# Reading a minibinder interface on a nuclear receptor ligand-binding domain

A tyrosine near the start of the target chain offers a binder both an aromatic ring to rest against and a hydroxyl for hydrogen bonding. It lies in a mostly helical site on an NR LBD domain-containing protein from Spiruromorpha, paired here with a 76-residue minibinder. Every structure and outcome below is computed, and none rests on a binding measurement.

Target sequence: MLRRYALRYMVLDNVFHAVELGVRDRIILVNNTYITPGALPCIMPGESESTQIINKMLYGERSLQVINELIAPMIDMNFSVGELMALRLLIFWNPSGLTVSPQTKTILQMASDRAVSELHRWYADQKYEAADTRLGNVLLLLSPFSDQVHYLSEVVKLIPSFGVLNERDCCLQNILTS

Starting binder sequence: SRVDRLEASGVLTPEEAFVLRNFDFVPEGATPEIEALEEANVAAFRSERKYFSPAAIERMKELKERLAAKVEAADN

The two are predicted to dock like this:
């Protein structure tokens, strides 16, 4: 149940890494290699063809959607570390889709409301001219973000079918199957 | 309140104060499900550091630590 949050952190980090670099035409992987939409990912020394296939499934198949719906909009907004912090809180404490008690749902909703209020106040302190619009645009990122997390959760279920796993692939399986 | 005072005095920028208030935020209320979410967050963060290189999260942690030191120095 709760280990699903690891995928949320993974997607957030991958997207923001490209945003900080201003790179909007490829996905930059944690090892500083990249995947361009429509191209095969690089095979690093010591990596198998199975790793290339897994990287294509994880990062390549939806790379255009991730670029167009997350990376490019965030670059265009000049997305900041403070906004990344708020987005992280909204993603982690989001009660939507959780099977928890009504008491816990209420507590999580209050945490989400606080994160939105804190972000809105921060925009006011920074004197953003269109703070409400900017806040709305940050919240609109939640939908394509959830789409990517859902996609990854389905892909990771297929990883054992390839029959070749490395330490990273095993970690993803443990996070998603637990 | 300490962070609020330092922001009001200009020692902390609004962004710095925002980071300090929100980095370690945990919902109030001790339900078993909230405790499980906190535990899962810590476990996920630790397991991802080695394999996923959560660079943005590590940069936020470094920023938070630097700002905490700034707050501590201001009180001395």
């Amino acid at each position: 149940m709760l280990r699903r949050y690891a995928l949320r952190y993974m997607v957030l980090d991958n997207v923001f890494h490209a945003v900080e670099l201003g790179v909007r035409d490829r996905i930059i992987l944690v090892n500083n290699t990249y995947i361009t939409p429509g191209a095969l990912p690089c095979i690093m020394p010591g990596e198998s063809e199975s790793t290339q296939i897994i990287n294509k499934m994880l990062y390549g198949e939806r790379s255009l959607q991730v670029i167009n719906e997350l990376i490019a909009p965030m670059i265009d907004m000049n997305f900041s570390v403070g906004e990344l912090m708020a987005l992280r809180l909204l993603i982690f404490w989001n009660p939507s889709g959780l099977t928890v008690s009504p008491q816990t749902k209420t507590i999580l909703q209050m945490a989400s409301d606080r994160a939105v209020s804190e972000l809105h106040r921060w925009y006011a302190d920074q004197k953003y001219e269109a703070a409400d619009t900017r806040l709305g645009n940050v919240l609109l990122l939640l939908s394509p973000f959830s789409d990517q997390v859902h996609y990854l959760s389905e892909v990771v279920k297929l990883i054992p079918s390839f029959g070749v796993l490395n330490e990273r692939d095993c970690c993803l399986q443990n996070i998603l199957t637990s | 309140s300490r962070v609020d005072r330092l922001e009001a005095s200009g020692v902390l920028t609004p962004e710095e104060a925002f980071v300090l208030r929100n980095f370690d935020f945990v919902p109030e209320g001790a339900t078993p499900e909230i405790e499980a979410l906190e535990e899962a967050n810590v476990a996920a963060f630790r397991s991802e550091r080695k394999y996923f290189s959560p660079a943005a999260i590590e940069r936020m942690k470094e920023l938070k630590e630097r700002l905490a030191a700034k707050v501590e120095a201001a009180d001395n």

Mutations are always in the binder. Each variant is made from, and compared with, the baseline, meaning the best design so far.

## Helix 3 and the target loop at S101

What does E33R do in binder helix 3? It reduces predicted binding. Binder E33 lies against target V100, S101 and T104, hydrogen bonding to T104 and to the side chain and backbone of S101. With arginine, the binder has no reliable placement. Glutamate accepts hydrogen bonds whereas arginine donates them, which may explain the loss.

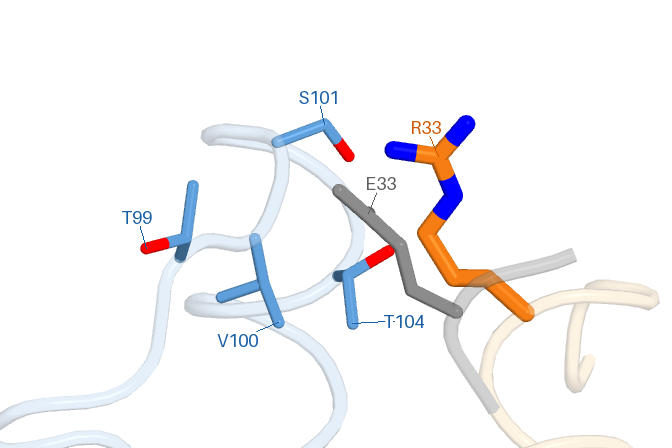
E33R beside target T99, V100, S101 and T104, with the old side chain gray, the new one orange and target residues blue. Only one of the repeated predictions is pictured each time, with dashes for its possible hydrogen bonds; the text follows the consensus of the predictions, so the two can differ.

How does lysine fare there, in E33K? Predicted binding is again reduced, and the pose is uncertain. Lysine is slimmer than arginine but likewise cannot accept a hydrogen bond from the backbone of target S101.

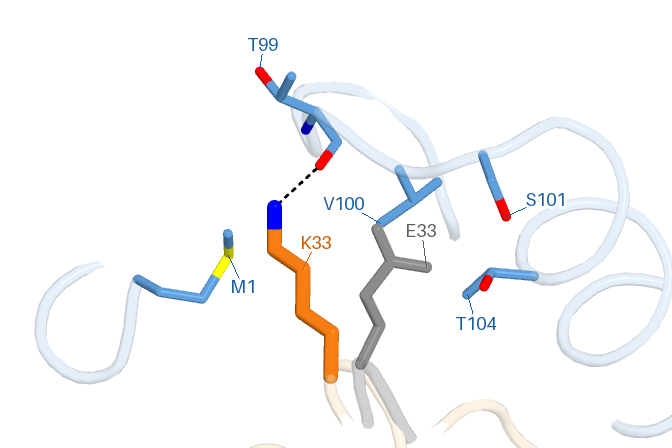
E33K with target M1, V100, S101 and T104.

What follows from combining E7K, E33T and A40W? Predicted binding is reduced, with no dependable pose. In the baseline, binder E7 of helix 1 sits near the similarly charged target D125, and binder A40 of helix 3 only grazes target L2. Threonine may be too short to replace glutamate at the loop, but the charge reversal or the bulky tryptophan could also be responsible.

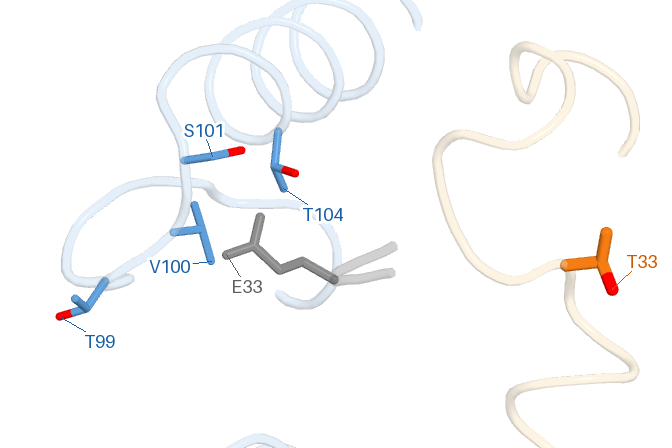
E33T, laid onto the earlier pose, with target V100, S101 and T104.

## Helices 2 and 3 across the target face

How do R5E, N22A and I34V perform together? Predicted binding is greatly improved, and this variant becomes the baseline. Binder N22 in helix 2 touches target L89 and hydrogen bonds to target R114; alanine instead meets target M85, a fitting nonpolar partner. In helix 3, valine at 34 keeps target I107 but gives up T104 and L108. Binder position 5 has no lasting contact either way.

Elsewhere, binder F25 gains packing against target W93 and A115, and binder E15 gains a hydrogen bond to target S80, while the backbone of binder F23 loses its bond to target R88. Smaller side chains may let their neighbours settle better, though no single mutation can be credited.

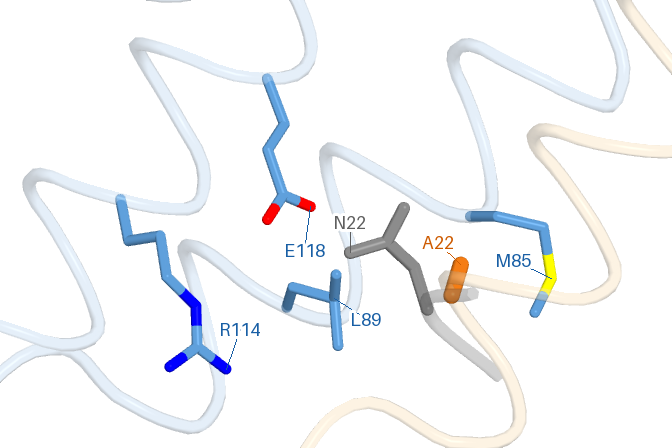
N22A among target M85, L89, R114 and E118.

What is the effect of E48Q in helix 3? It improves predicted binding and joins the baseline. The glutamate only brushes target N174, whereas glutamine rests on target Y9 and hydrogen bonds to its backbone and to target D13. An amide can donate hydrogen bonds and carries no charge to repel an aspartate, which probably suits this spot. Binder D4 also gains a salt bridge with target R121, and binder P14 meets target W122.

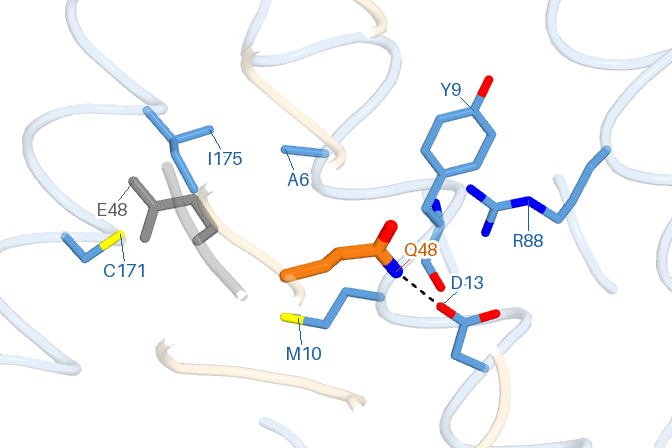
E48Q with target Y9, M10, D13 and R88.

## Binder loops and flanking helices

Where do P27F, S53Y and L63M leave the design? Predicted binding is sharply reduced. In the baseline, binder loop residues P27 and S53 touch target W93 and D13 respectively, and L63 of helix 4 touches target V81. The variant cannot be placed with confidence. Crowding by the new rings or loss of proline's stiffness is plausible, but these effects cannot be separated.

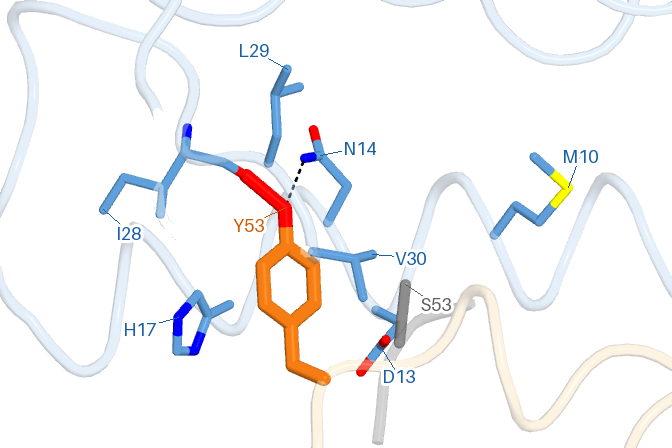
S53Y near target D13, N14, H17 and V30.

What happens with A44K in helix 3? Predicted binding is reduced. The alanine nestles against target Y5, A6 and Y9, while lysine finds no steady partner. The binder shifts, and its D4 loses the salt bridge to target R121. A long, positively charged side chain seems poorly matched to this patch.

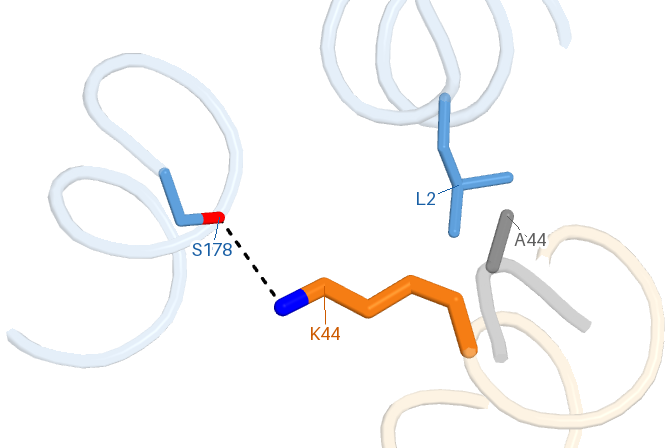
A44K with target L2 and S178, the old binder laid onto the new pose.

What comes of P14L, R21D and E38V? They greatly reduce predicted binding and leave the pose unresolved. In helix 2 of the baseline, P14 contacts target W122, D125 and Q126, and R21 lies near target R121; in helix 3, E38 contacts target F92. Aspartate at 21 would remove a pairing of like charges, but any such benefit fails to show in this combination.

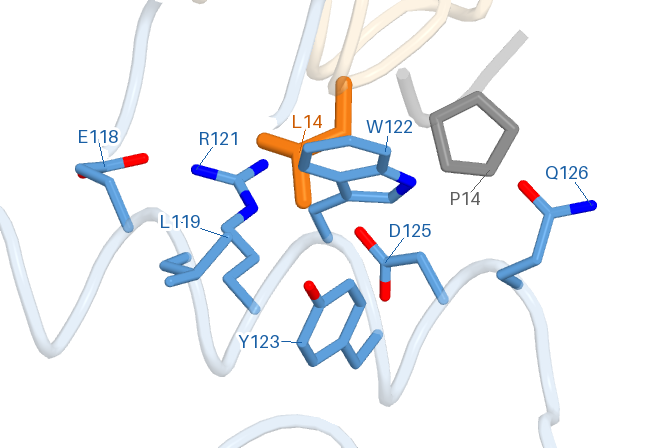
P14L, laid onto the earlier pose, with target R121, W122, D125 and Q126.

How does the set E7D, F25Y and E33R compare? Predicted binding is much reduced, and no trustworthy pose emerges. Binder loop residue F25 sits among target L89, W93, A111, R114 and A115, a largely nonpolar setting that may not welcome a hydroxyl. The variant also shortens the acid near target D125 and removes the one bonded to target S101 and T104, so the cause is ambiguous.

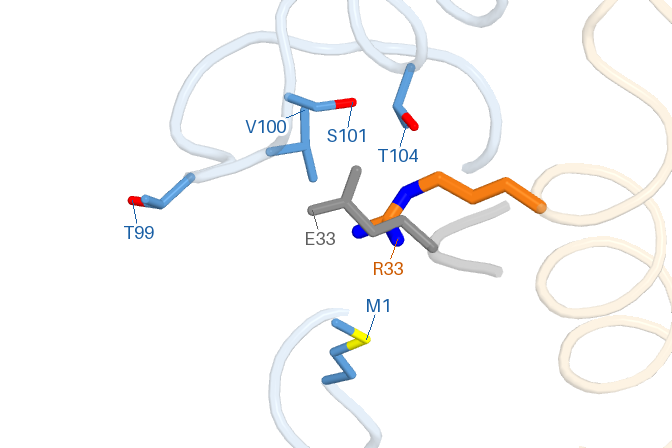
E33R, laid onto the earlier pose, beside target V100, S101 and T104.

What does P14A do by itself? Predicted binding is essentially unchanged, and the baseline keeps proline. Alanine still touches target W122 but no longer D125 or Q126, suggesting that those two contribute little through this position.

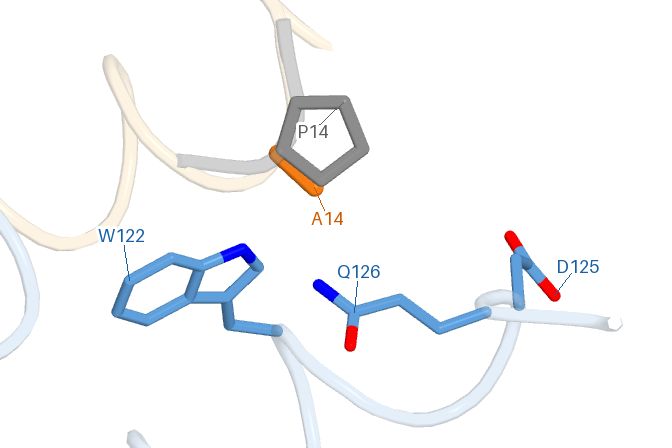
P14A with target W122, D125 and Q126.

## Polar contacts at target Y9, S101 and D125

What results from N41L, Q48E and M60I? Predicted binding is strongly reduced, with no settled placement. Binder N41 in helix 3 hydrogen bonds to target Y9 and lies against Y9 and F92; leucine's side chain cannot form that bond. Q48E undoes an earlier gain, and M60I puts a branched residue in helix 4 where methionine meets target M85 and R88. Lost hydrogen bonding around target Y9 is a reasonable but unproven explanation.

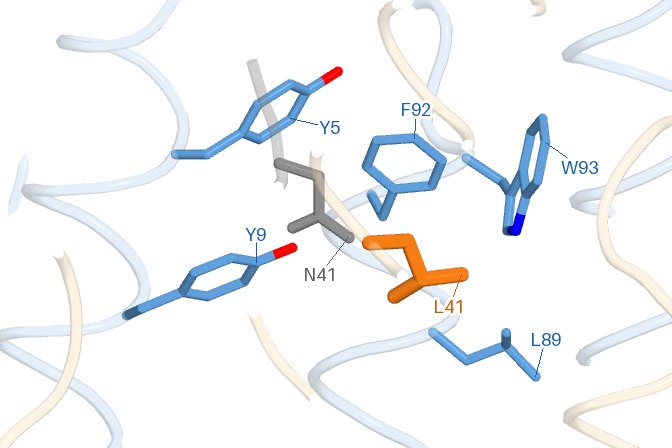
N41L, laid onto the earlier pose, among target Y5, Y9, F92 and W93.

How does the binder respond to R21H, A22K and N41S? Its predicted binding is greatly reduced and its position becomes uncertain. Histidine lessens the positive charge near target R121, lysine adds bulk and charge beside target M85, and serine may fall short of target Y9. Both variants that replace binder N41 fare poorly, but neither changes it alone.

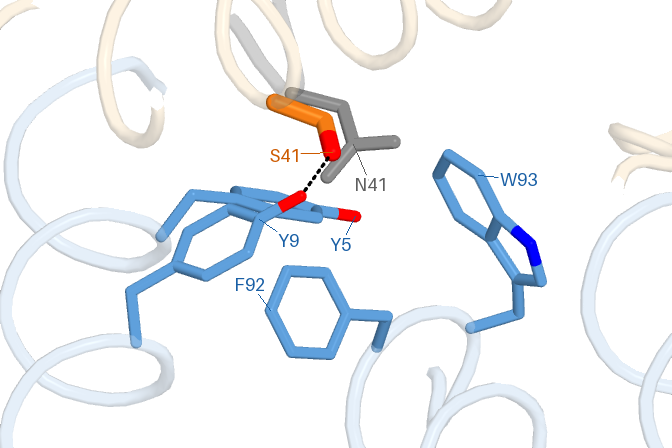
N41S with target Y5, Y9, F92 and W93.

What about E28D, E33D and F52L? Predicted binding is reduced by a wide margin, without a credible pose. In the baseline, binder loop residue E28 forms a salt bridge with target R114, and binder E33 bonds to target S101 and T104. Binder F52, in another loop, nests among target M10, R168, C171, L172 and I175. Each replacement keeps the charge or nonpolar character but is smaller, so lost reach may be the problem.

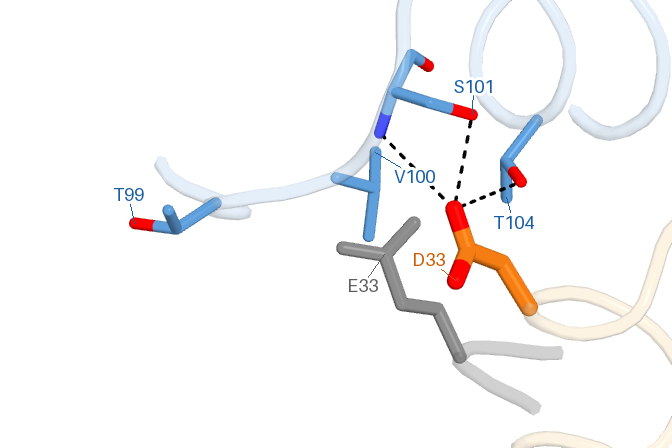
E33D beside target T99, V100, S101 and T104.

What does E33R do alone on the present baseline? It sharply reduces predicted binding, and the binder cannot be reliably positioned. Binder E33 hydrogen bonds to target S101 and T104 here as it does in the starting design, which supports the inference that this site prefers an acceptor.

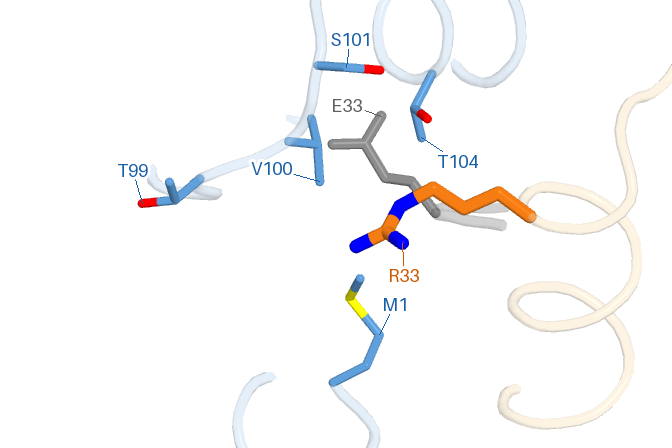
E33R with target M1, V100, S101 and T104.

And E7D alone, in helix 1? Predicted binding is greatly reduced, with the pose in doubt. Binder E7 merely lies near the like charge of target D125, and aspartate keeps that charge. The contacts do not explain this result.

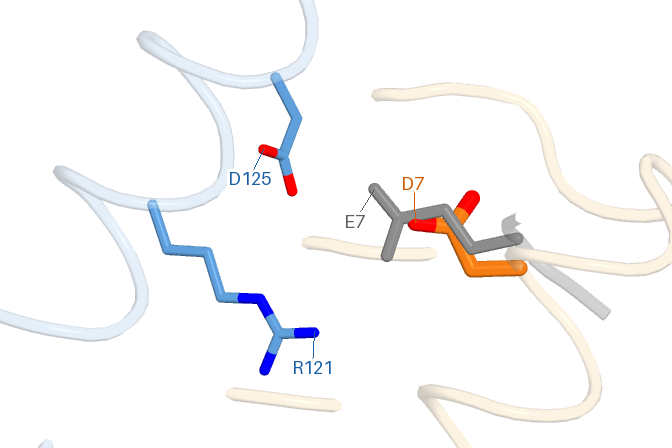
E7D, laid onto the earlier pose, with target R121 and D125.

## Helix 3 and the target's aromatic patch

How does A40F fare? Predicted binding is reduced. The alanine touches target M1 and Y5, whereas phenylalanine reaches target A6 and Y9. Binder E15 gains a hydrogen bond to the backbone of target V81, but binder L37 loses target F92 and binder P14 loses target W122. Accommodating the ring may cost more than its new contacts return.

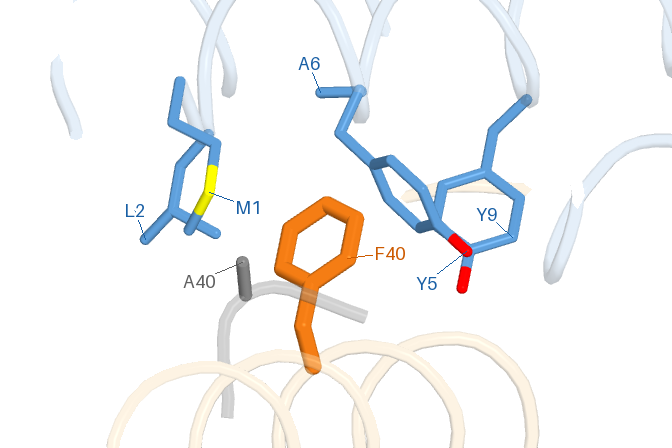
A40F among target M1, Y5, A6 and Y9.

What do E38F, A44Q and R46M bring? Predicted binding is greatly improved, and all three enter the baseline. Binder E38 lies against target F92, while phenylalanine there meets target W93 and I107, natural partners for a nonpolar ring. Glutamine at 44 keeps target Y9, leaves Y5 and A6, and both touches and hydrogen bonds to target R88. Unlike the lysine tried there, it can accept a bond from arginine. Binder position 46 has no steady contact before or after.

The pose shifts: the backbone of binder R21 gains a hydrogen bond to target R114, and binder E7 leaves target D125, while binder D4 loses its salt bridge. The contacts point to positions 38 and 44, but neither of these mutations is tested alone.

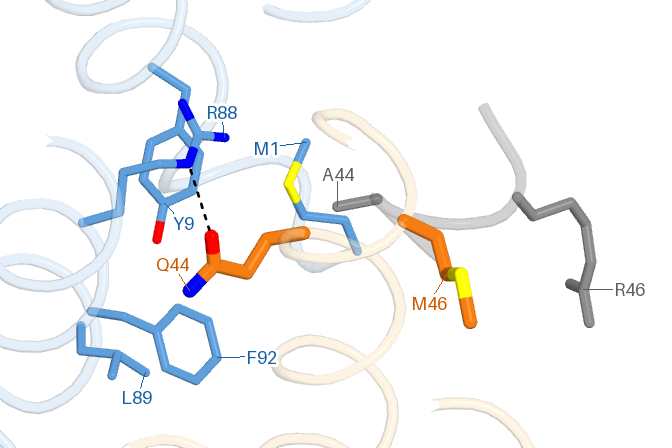
A44Q and R46M with target Y9, R88, L89 and F92, the old binder laid onto the new pose.

## The whole interface

The best design overall carries R5E, N22A, I34V, E38F, A44Q, R46M and E48Q. Its predicted binding is greatly improved over the start, and its interface is modelled with confidence.

Final binder sequence: SRVDELEASGVLTPEEAFVLRAFDFVPEGATPEVEALFEANVAQFMSQRKYFSPAAIERMKELKERLAAKVEAADN

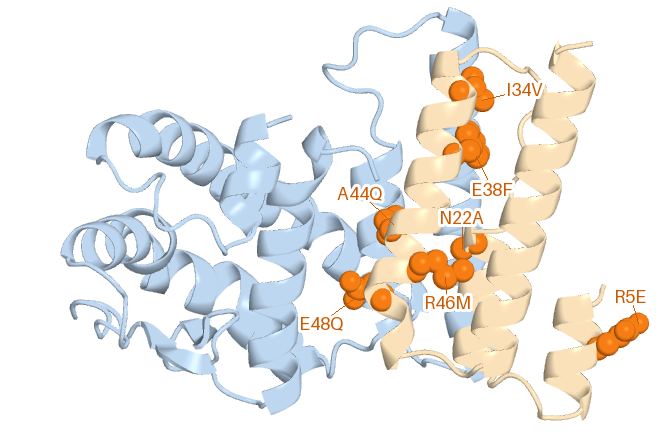
The final complex, with the target pale blue, the binder pale orange and side chains that differ from the start as orange spheres.

The predictions favor a binder that covers the target's nonpolar helical surface with aromatic rings. Binder F18 lies on target L119 and W122, F23 on target M85 and L89, F25 on target M110 and A111, and F38 on target W93 and I107. Binder F45 and F52 also gather on target M85. Small nonpolar residues suit binder positions 22 and 34, although that evidence comes from a combined change.

Among polar groups, the predictions favor glutamate at binder position 33, which retains its hydrogen bond to target T104, and neutral amides at 41, 44 and 48. In the final pose, binder N41 rests on target F92 and W93, Q44 bonds to target R88, and Q48 lies against target M85 and R88. Binder E15, S47 and Y51 add hydrogen bonds to target S80, R88 and E20 respectively.

Single mutations argue against a positive charge at binder position 33, lysine at 44, phenylalanine at 40, glutamate at 48 and aspartate at 7. Even a replacement that preserves charge can greatly reduce predicted binding to this target.